# A nanobody against a Desulfovermiculus nucleotidyltransferase domain

The starting design is a nanobody modelled against a helical face of a nucleotidyltransferase domain-containing protein from Desulfovermiculus. All structures and binding effects here come from computation, not experiment.

Target: MPIPDQDMEKYRETARKRREAAEFQRLQRLDQAWKVARQAAQILCDEFQAREVAVFGSLVHPELFHLRSDIDLAVWGLEQGLYLQAVARVTSLDSDISVDLIAVEEASPSLREHIEDEAVHI

Starting nanobody: QVQLQESGGGLVQPGGSLRLSCAASGLTLPPYYMSWYRQAPGKERELVATTNSEDGSTQYADSVKGRFTISRDNAKNTVSLQMNSLKPEDTAVYYCNLYGYANNKYQEYWGQGTQVTVSS

Structure prediction before any mutation:
Amino acid sequence: MPIPDQDMEKYRETARKRREAAEFQRLQRLDQAWKVARQAAQILCDEFQAREVAVFGSLVHPELFHLRSDIDLAVWGLEQGLYLQAVARVTSLDSDISVDLIAVEEASPSLREHIEDEAVHI
Amino acid sequence: QVQLQESGGGLVQPGGSLRLSCAASGLTLPPYYMSWYRQAPGKERELVATTNSEDGSTQYADSVKGRFTISRDNAKNTVSLQMNSLKPEDTAVYYCNLYGYANNKYQEYWGQGTQVTVSS
């Protein structure tokens, strides 16, 4: 369906502005996600006696991080009976960004290998 | 060790110009994002300008569009911010931020900040 030339120019300009705004928001979300991840790590270690915490996934691959991305957080040394309490505590830190908390001792072998290959300990 | 060296801050009159610079060392690949943030006293840190290595695109906060220009030199891993038509509300500590690849991982790095003061 053809669109008049002037309407095409308006459409292209609007699309460009949306892409620019989306990229700005994407970086803002990435920065906030790192802040939340560091807060979550502090809580896991201080309140739940976790041994180690690391980020993996899109936080360490910013080219894959998008406006609906979650925080992928790995934890070692979290007592199994505390897992649900820990999840509840860390997911409450930000209303827009969810934390996907992986107890590494309970992860599948393939997920454990993936985490070990790319995780950034925090 | 990844290290960031910021420079170019100072005191300037309204309507004046400054150029901030940030050079990164210790990276194995060009940073994915190179950005400038600022934090005024009593306010939250805010993103001012960013450039993306994937396509070289630049984005700006609405408050600085048309006055500020970000540029990068990938060979030197350097990002600059040309600030024209400065206003008192631009007064802040400006921080260099980058998402850099080192030790086989991307992660966030921050500079120490450089003060920009716009005052008559």

Numbering is sequential along each chain, not by an antibody scheme. The binder's CDR1, CDR2 and framework lie along the target helix spanning E20 to R38, while CDR3 also reaches the target's P62 and E118 to V120. Each variant is made from, and compared with, the template: the best design so far.

## The CDR3 loop

The binder's Y106 rests against the target's P62. After Y106N, does the binder bind more or less avidly? Less avidly, the prediction suggests. No reliable pose emerges, perhaps because this template needs the ring's bulk there.

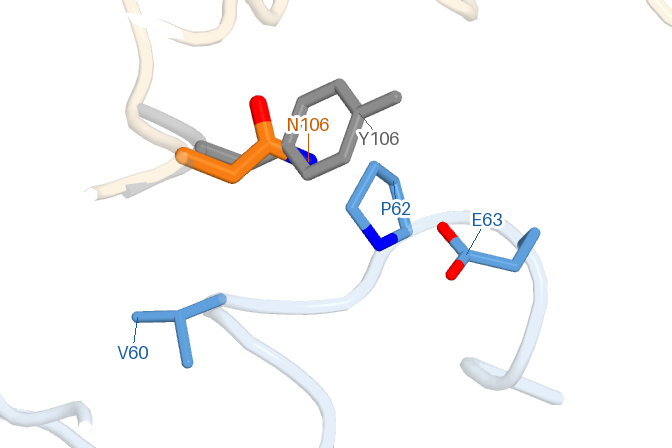
Y106N beside the target's V60, P62 and E63, with the old side chain gray, the new one orange and target residues blue. Each close-up shows one of several predicted models, with close polar atoms joined by dashes; the description keeps to bonds found in a majority of the models.

The binder's E108 forms a salt bridge with the target's R38 but lies near the like-charged D31. Is binding preserved in the E108Q variant? Preserved and improved, as modelled. Q108 hydrogen-bonds to both residues and leans on the target's W34. The neutral amide probably removes the repulsion while still engaging the arginine. This variant becomes the template.

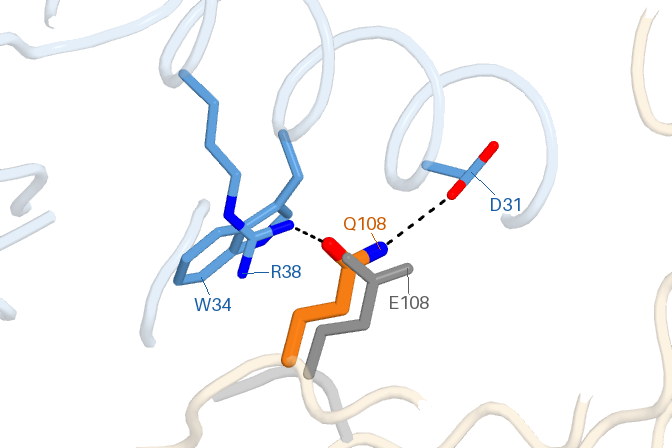
E108Q with the target's D31, W34 and R38.

The binder's Y99 touches the target's L27, L30 and W34. Does Y99H make a better or a worse binder? A worse one, by prediction. H99 keeps only L30, and the binder's Y32 and Y33 lose contacts too. The smaller ring may underfill this hydrophobic patch in the present setting.

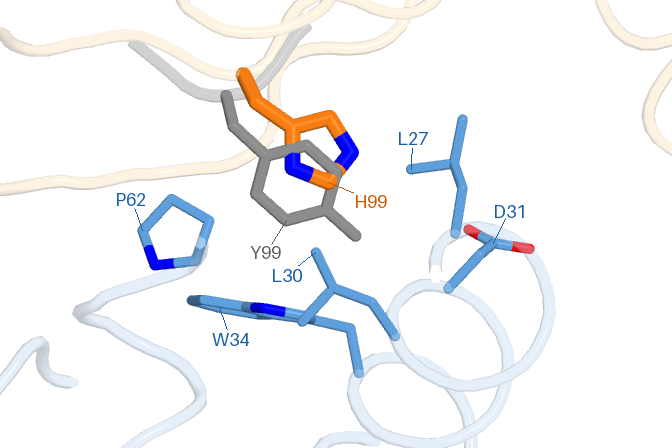
Y99H with the target's L27, L30 and W34.

In this template, the binder's Y106 meets the target's P62 and shares a backbone hydrogen bond with V60. What does Y106R do to affinity? It sharply reduces predicted affinity, leaving no dependable pose. A long, charged side chain may fit poorly against these nonpolar residues.

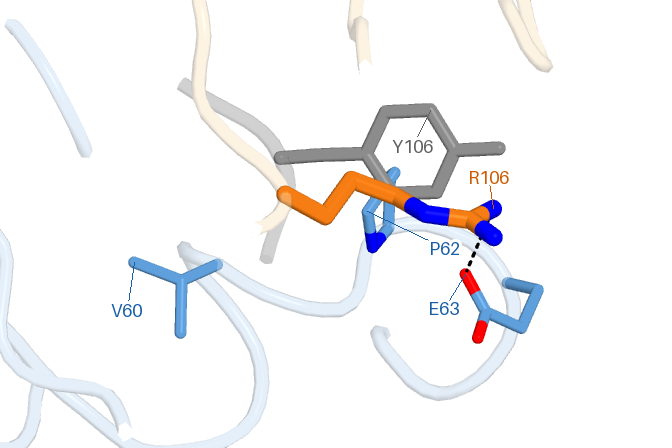
Y106R with the target's V60, P62 and E63.

## CDR1, CDR2 and their CDR3 neighbors

The binder's Y32 hydrogen-bonds to the target's R26 and contacts P62 and E63, while its N104 grazes the target's H61. Does combining Y32W and N104H enhance binding? No, computed binding falls steeply and the pose is uncertain. Tryptophan adds bulk and lacks tyrosine's hydroxyl, but either swap could be responsible.

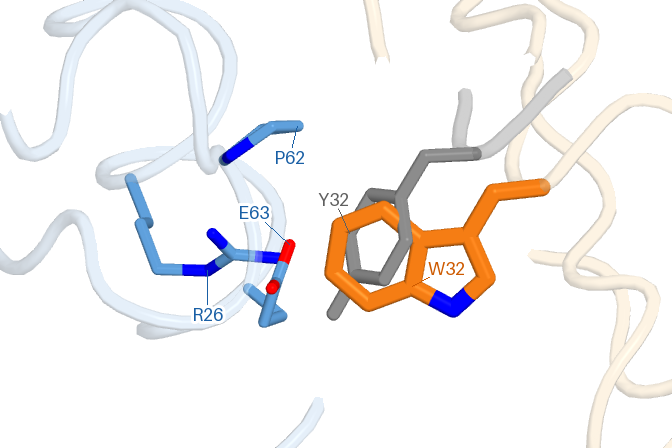
Y32W with the target's R26, P62 and E63.

The binder's L29, in CDR1, makes no lasting contact with the target. What is the verdict on L29G? Favorable: stronger predicted binding. G29 also stays clear, yet the binder's Y37 and Y99 gain hydrogen bonds to the target's D31. Glycine may let the loop settle differently, though its own contacts explain nothing. The template now carries E108Q and L29G.

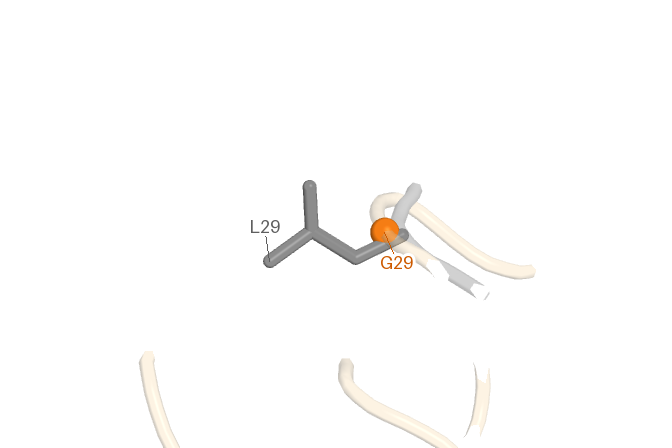
L29G, with no target residue near enough to be drawn.

The binder's Y33 hydrogen-bonds to the target's E23 and R26 and lies against L27 and L30; its Q108 links the target's D31, W34 and R38. With Y33K and Q108Y, is binding more or less avid? Much less avid, the model suggests, with no convincing pose. Both swaps disturb well-connected residues, so their effects cannot be separated.

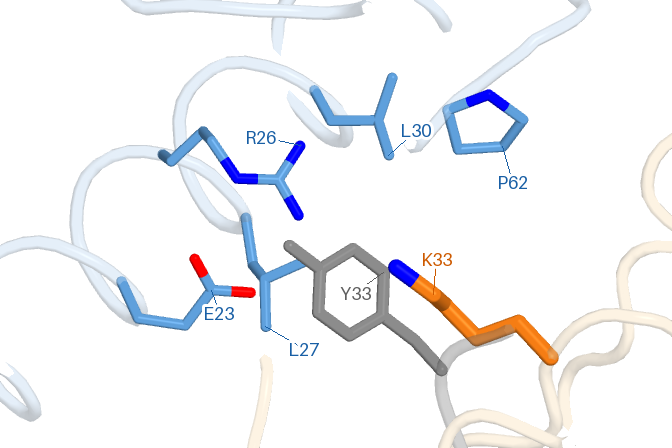
Y33K with the target's E23, R26, L27 and L30.

The binder's N52, in CDR2, hydrogen-bonds to the target's E23, and its N104 only brushes H61. Is binding preserved with N52D and N104K? No, it is predicted to drop greatly, and no trustworthy pose appears. Aspartate beside E23 could be repelled, although N104K may contribute.

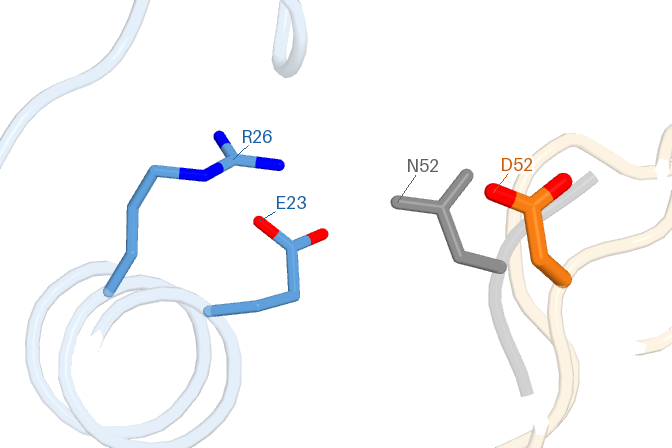
N52D with the target's E23 and R26.

## The center of the interface

The binder's Y99 now contacts the target's L30 and W34 and hydrogen-bonds to D31. Does Y99H give a better or a worse binder on this template? A far worse one, as computed. H99 again touches only L30. The binder's Y106 gains side-chain contact with the target's W34 and V60 but loses its backbone bond to V60, suggesting that CDR3 shifts without making up the loss.

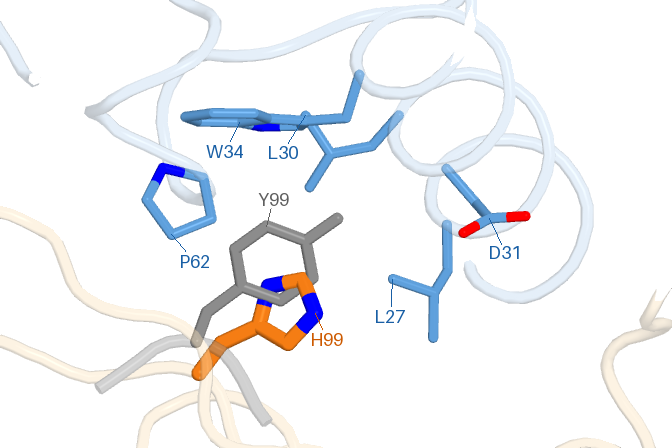
Y99H with the target's L30, D31 and W34.

What does Y99E, replacing that same ring beside the target's L30, D31 and W34, do to affinity? It lowers expected affinity drastically, and the binder cannot be placed with confidence. Glutamate would bring negative charge near D31 and bury poorly against the hydrophobic residues.

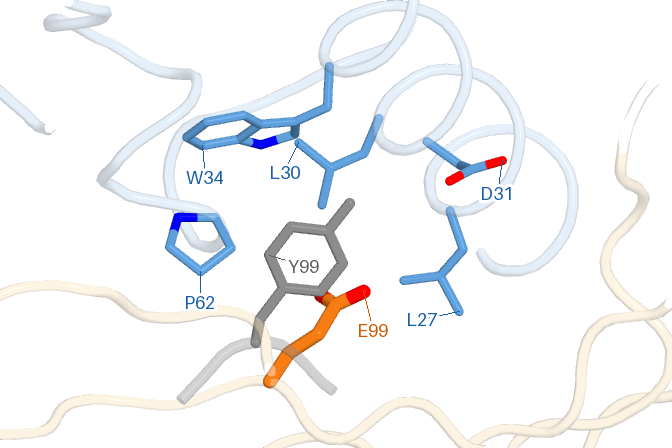
Y99E with the target's L30, D31 and W34.

The binder's S35, in CDR1, has only glancing contact with the target's L27. Does S35G enhance binding? No, modelled binding is much weaker, with no settled pose. So faint a contact does not explain this; serine may instead support the nanobody's own structure.

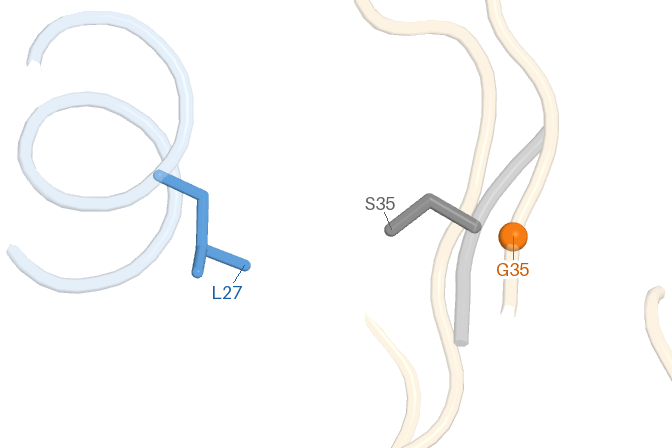
S35G with the target's L27.

The binder's Y33 and Y99 together cover the target helix from E23 to W34. What is the verdict on Y33R with Y99G? Unfavorable: weaker predicted binding. R33 touches the target's L27 and forms a salt bridge with D31, while G99 holds no steady contact and the binder's N52 loses its bond to E23. The new charge pair apparently cannot replace both rings.

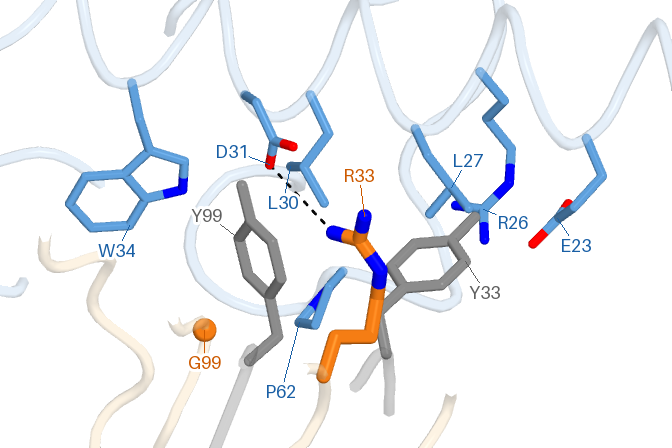
Y33R and Y99G with the target's E23, L27, L30, D31 and W34.

The binder's Y99 sits by the target's L30, D31 and W34, and its Y106 by V60 and P62. After Y99H and Y106N together, is binding more or less avid? More avid, according to the prediction. H99 hydrogen-bonds to D31 and contacts L30 and P62. N106 nestles against V60 and P62, bonding to the V60 backbone, and the binder's Y33 also reaches P62.

Y99H alone fares badly on this very template, and Y106N alone sets back the starting design. The swaps therefore seem to cooperate, perhaps because shrinking both side chains lets CDR3 seat closer. Both join the template.

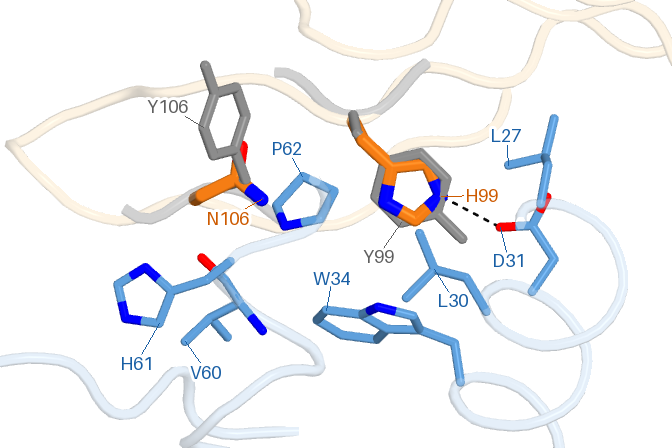
Y99H and Y106N with the target's L30, D31, V60 and P62.

## The edges of the interface

The binder's Q107 lies against the target's W34 and V120. Is binding preserved in the Q107I variant? No, it is computed to fall sharply, with no credible pose. Isoleucine might seem suited to such hydrophobic neighbors, but its branched shape may not fit.

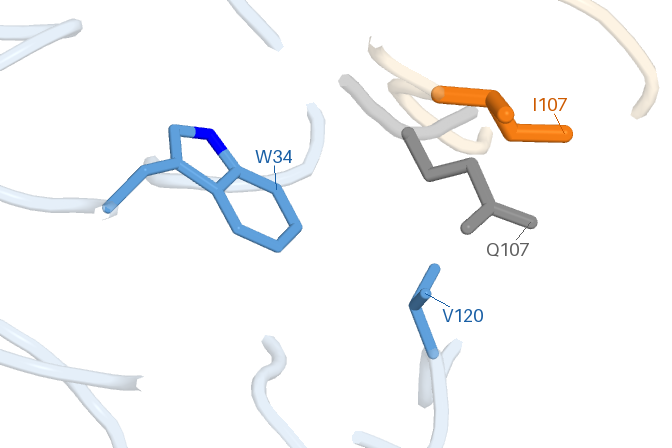
Q107I with the target's W34 and V120.

The binder's Q59, in CDR2, rests on the target's E20, E23 and F24. Does Q59N make a better or a worse binder? A worse one, the model indicates. N59 touches the same residues, so the contacts offer no clear explanation; the shorter side chain may fit less snugly.

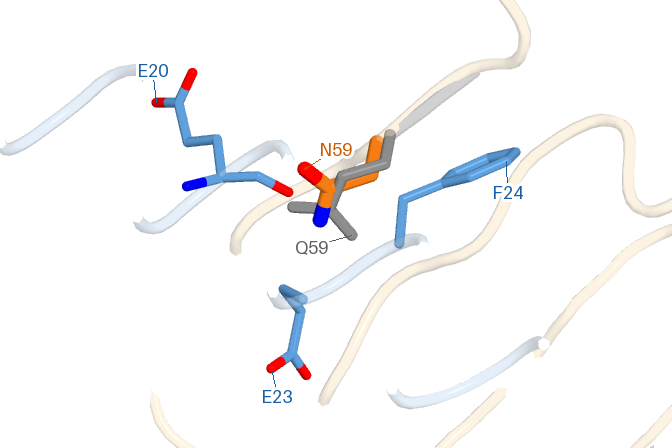
Q59N with the target's E20, E23 and F24.

## What this target wants

The best design carries L29G, Y99H, Y106N and E108Q. Its modelled interface is confident, and it is predicted to bind far better than the start.

Final nanobody: QVQLQESGGGLVQPGGSLRLSCAASGLTGPPYYMSWYRQAPGKERELVATTNSEDGSTQYADSVKGRFTISRDNAKNTVSLQMNSLKPEDTAVYYCNLHGYANNKNQQYWGQGTQVTVSS

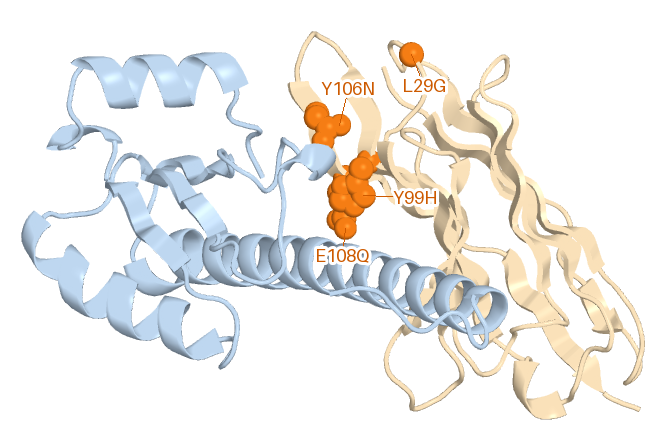
The final complex, with the target pale blue, the binder pale orange and side chains that differ from the start as orange spheres.

The predictions favor covering the target's F24, L27 and L30 with the binder's aromatic Y33 and hydrophobic L47, flanked by Y32, T50, N52 and Q59. Around the target's D31 they favor neutral hydrogen-bond donors: the binder's Y37, H99 and Q108, the last also engaging R38. The binder's K105 and Q107 hold the edge near the target's V120, and glycine suits binder position 29.

H99 and N106 are favored as a pair, fitted around the target's P62. The predictions discourage making either swap alone, placing acidic side chains near the target's D31 or, less certainly, E23, and putting arginine at binder position 106. They also favor keeping the binder's S35, Q59 and Q107, where even modest swaps weaken computed binding.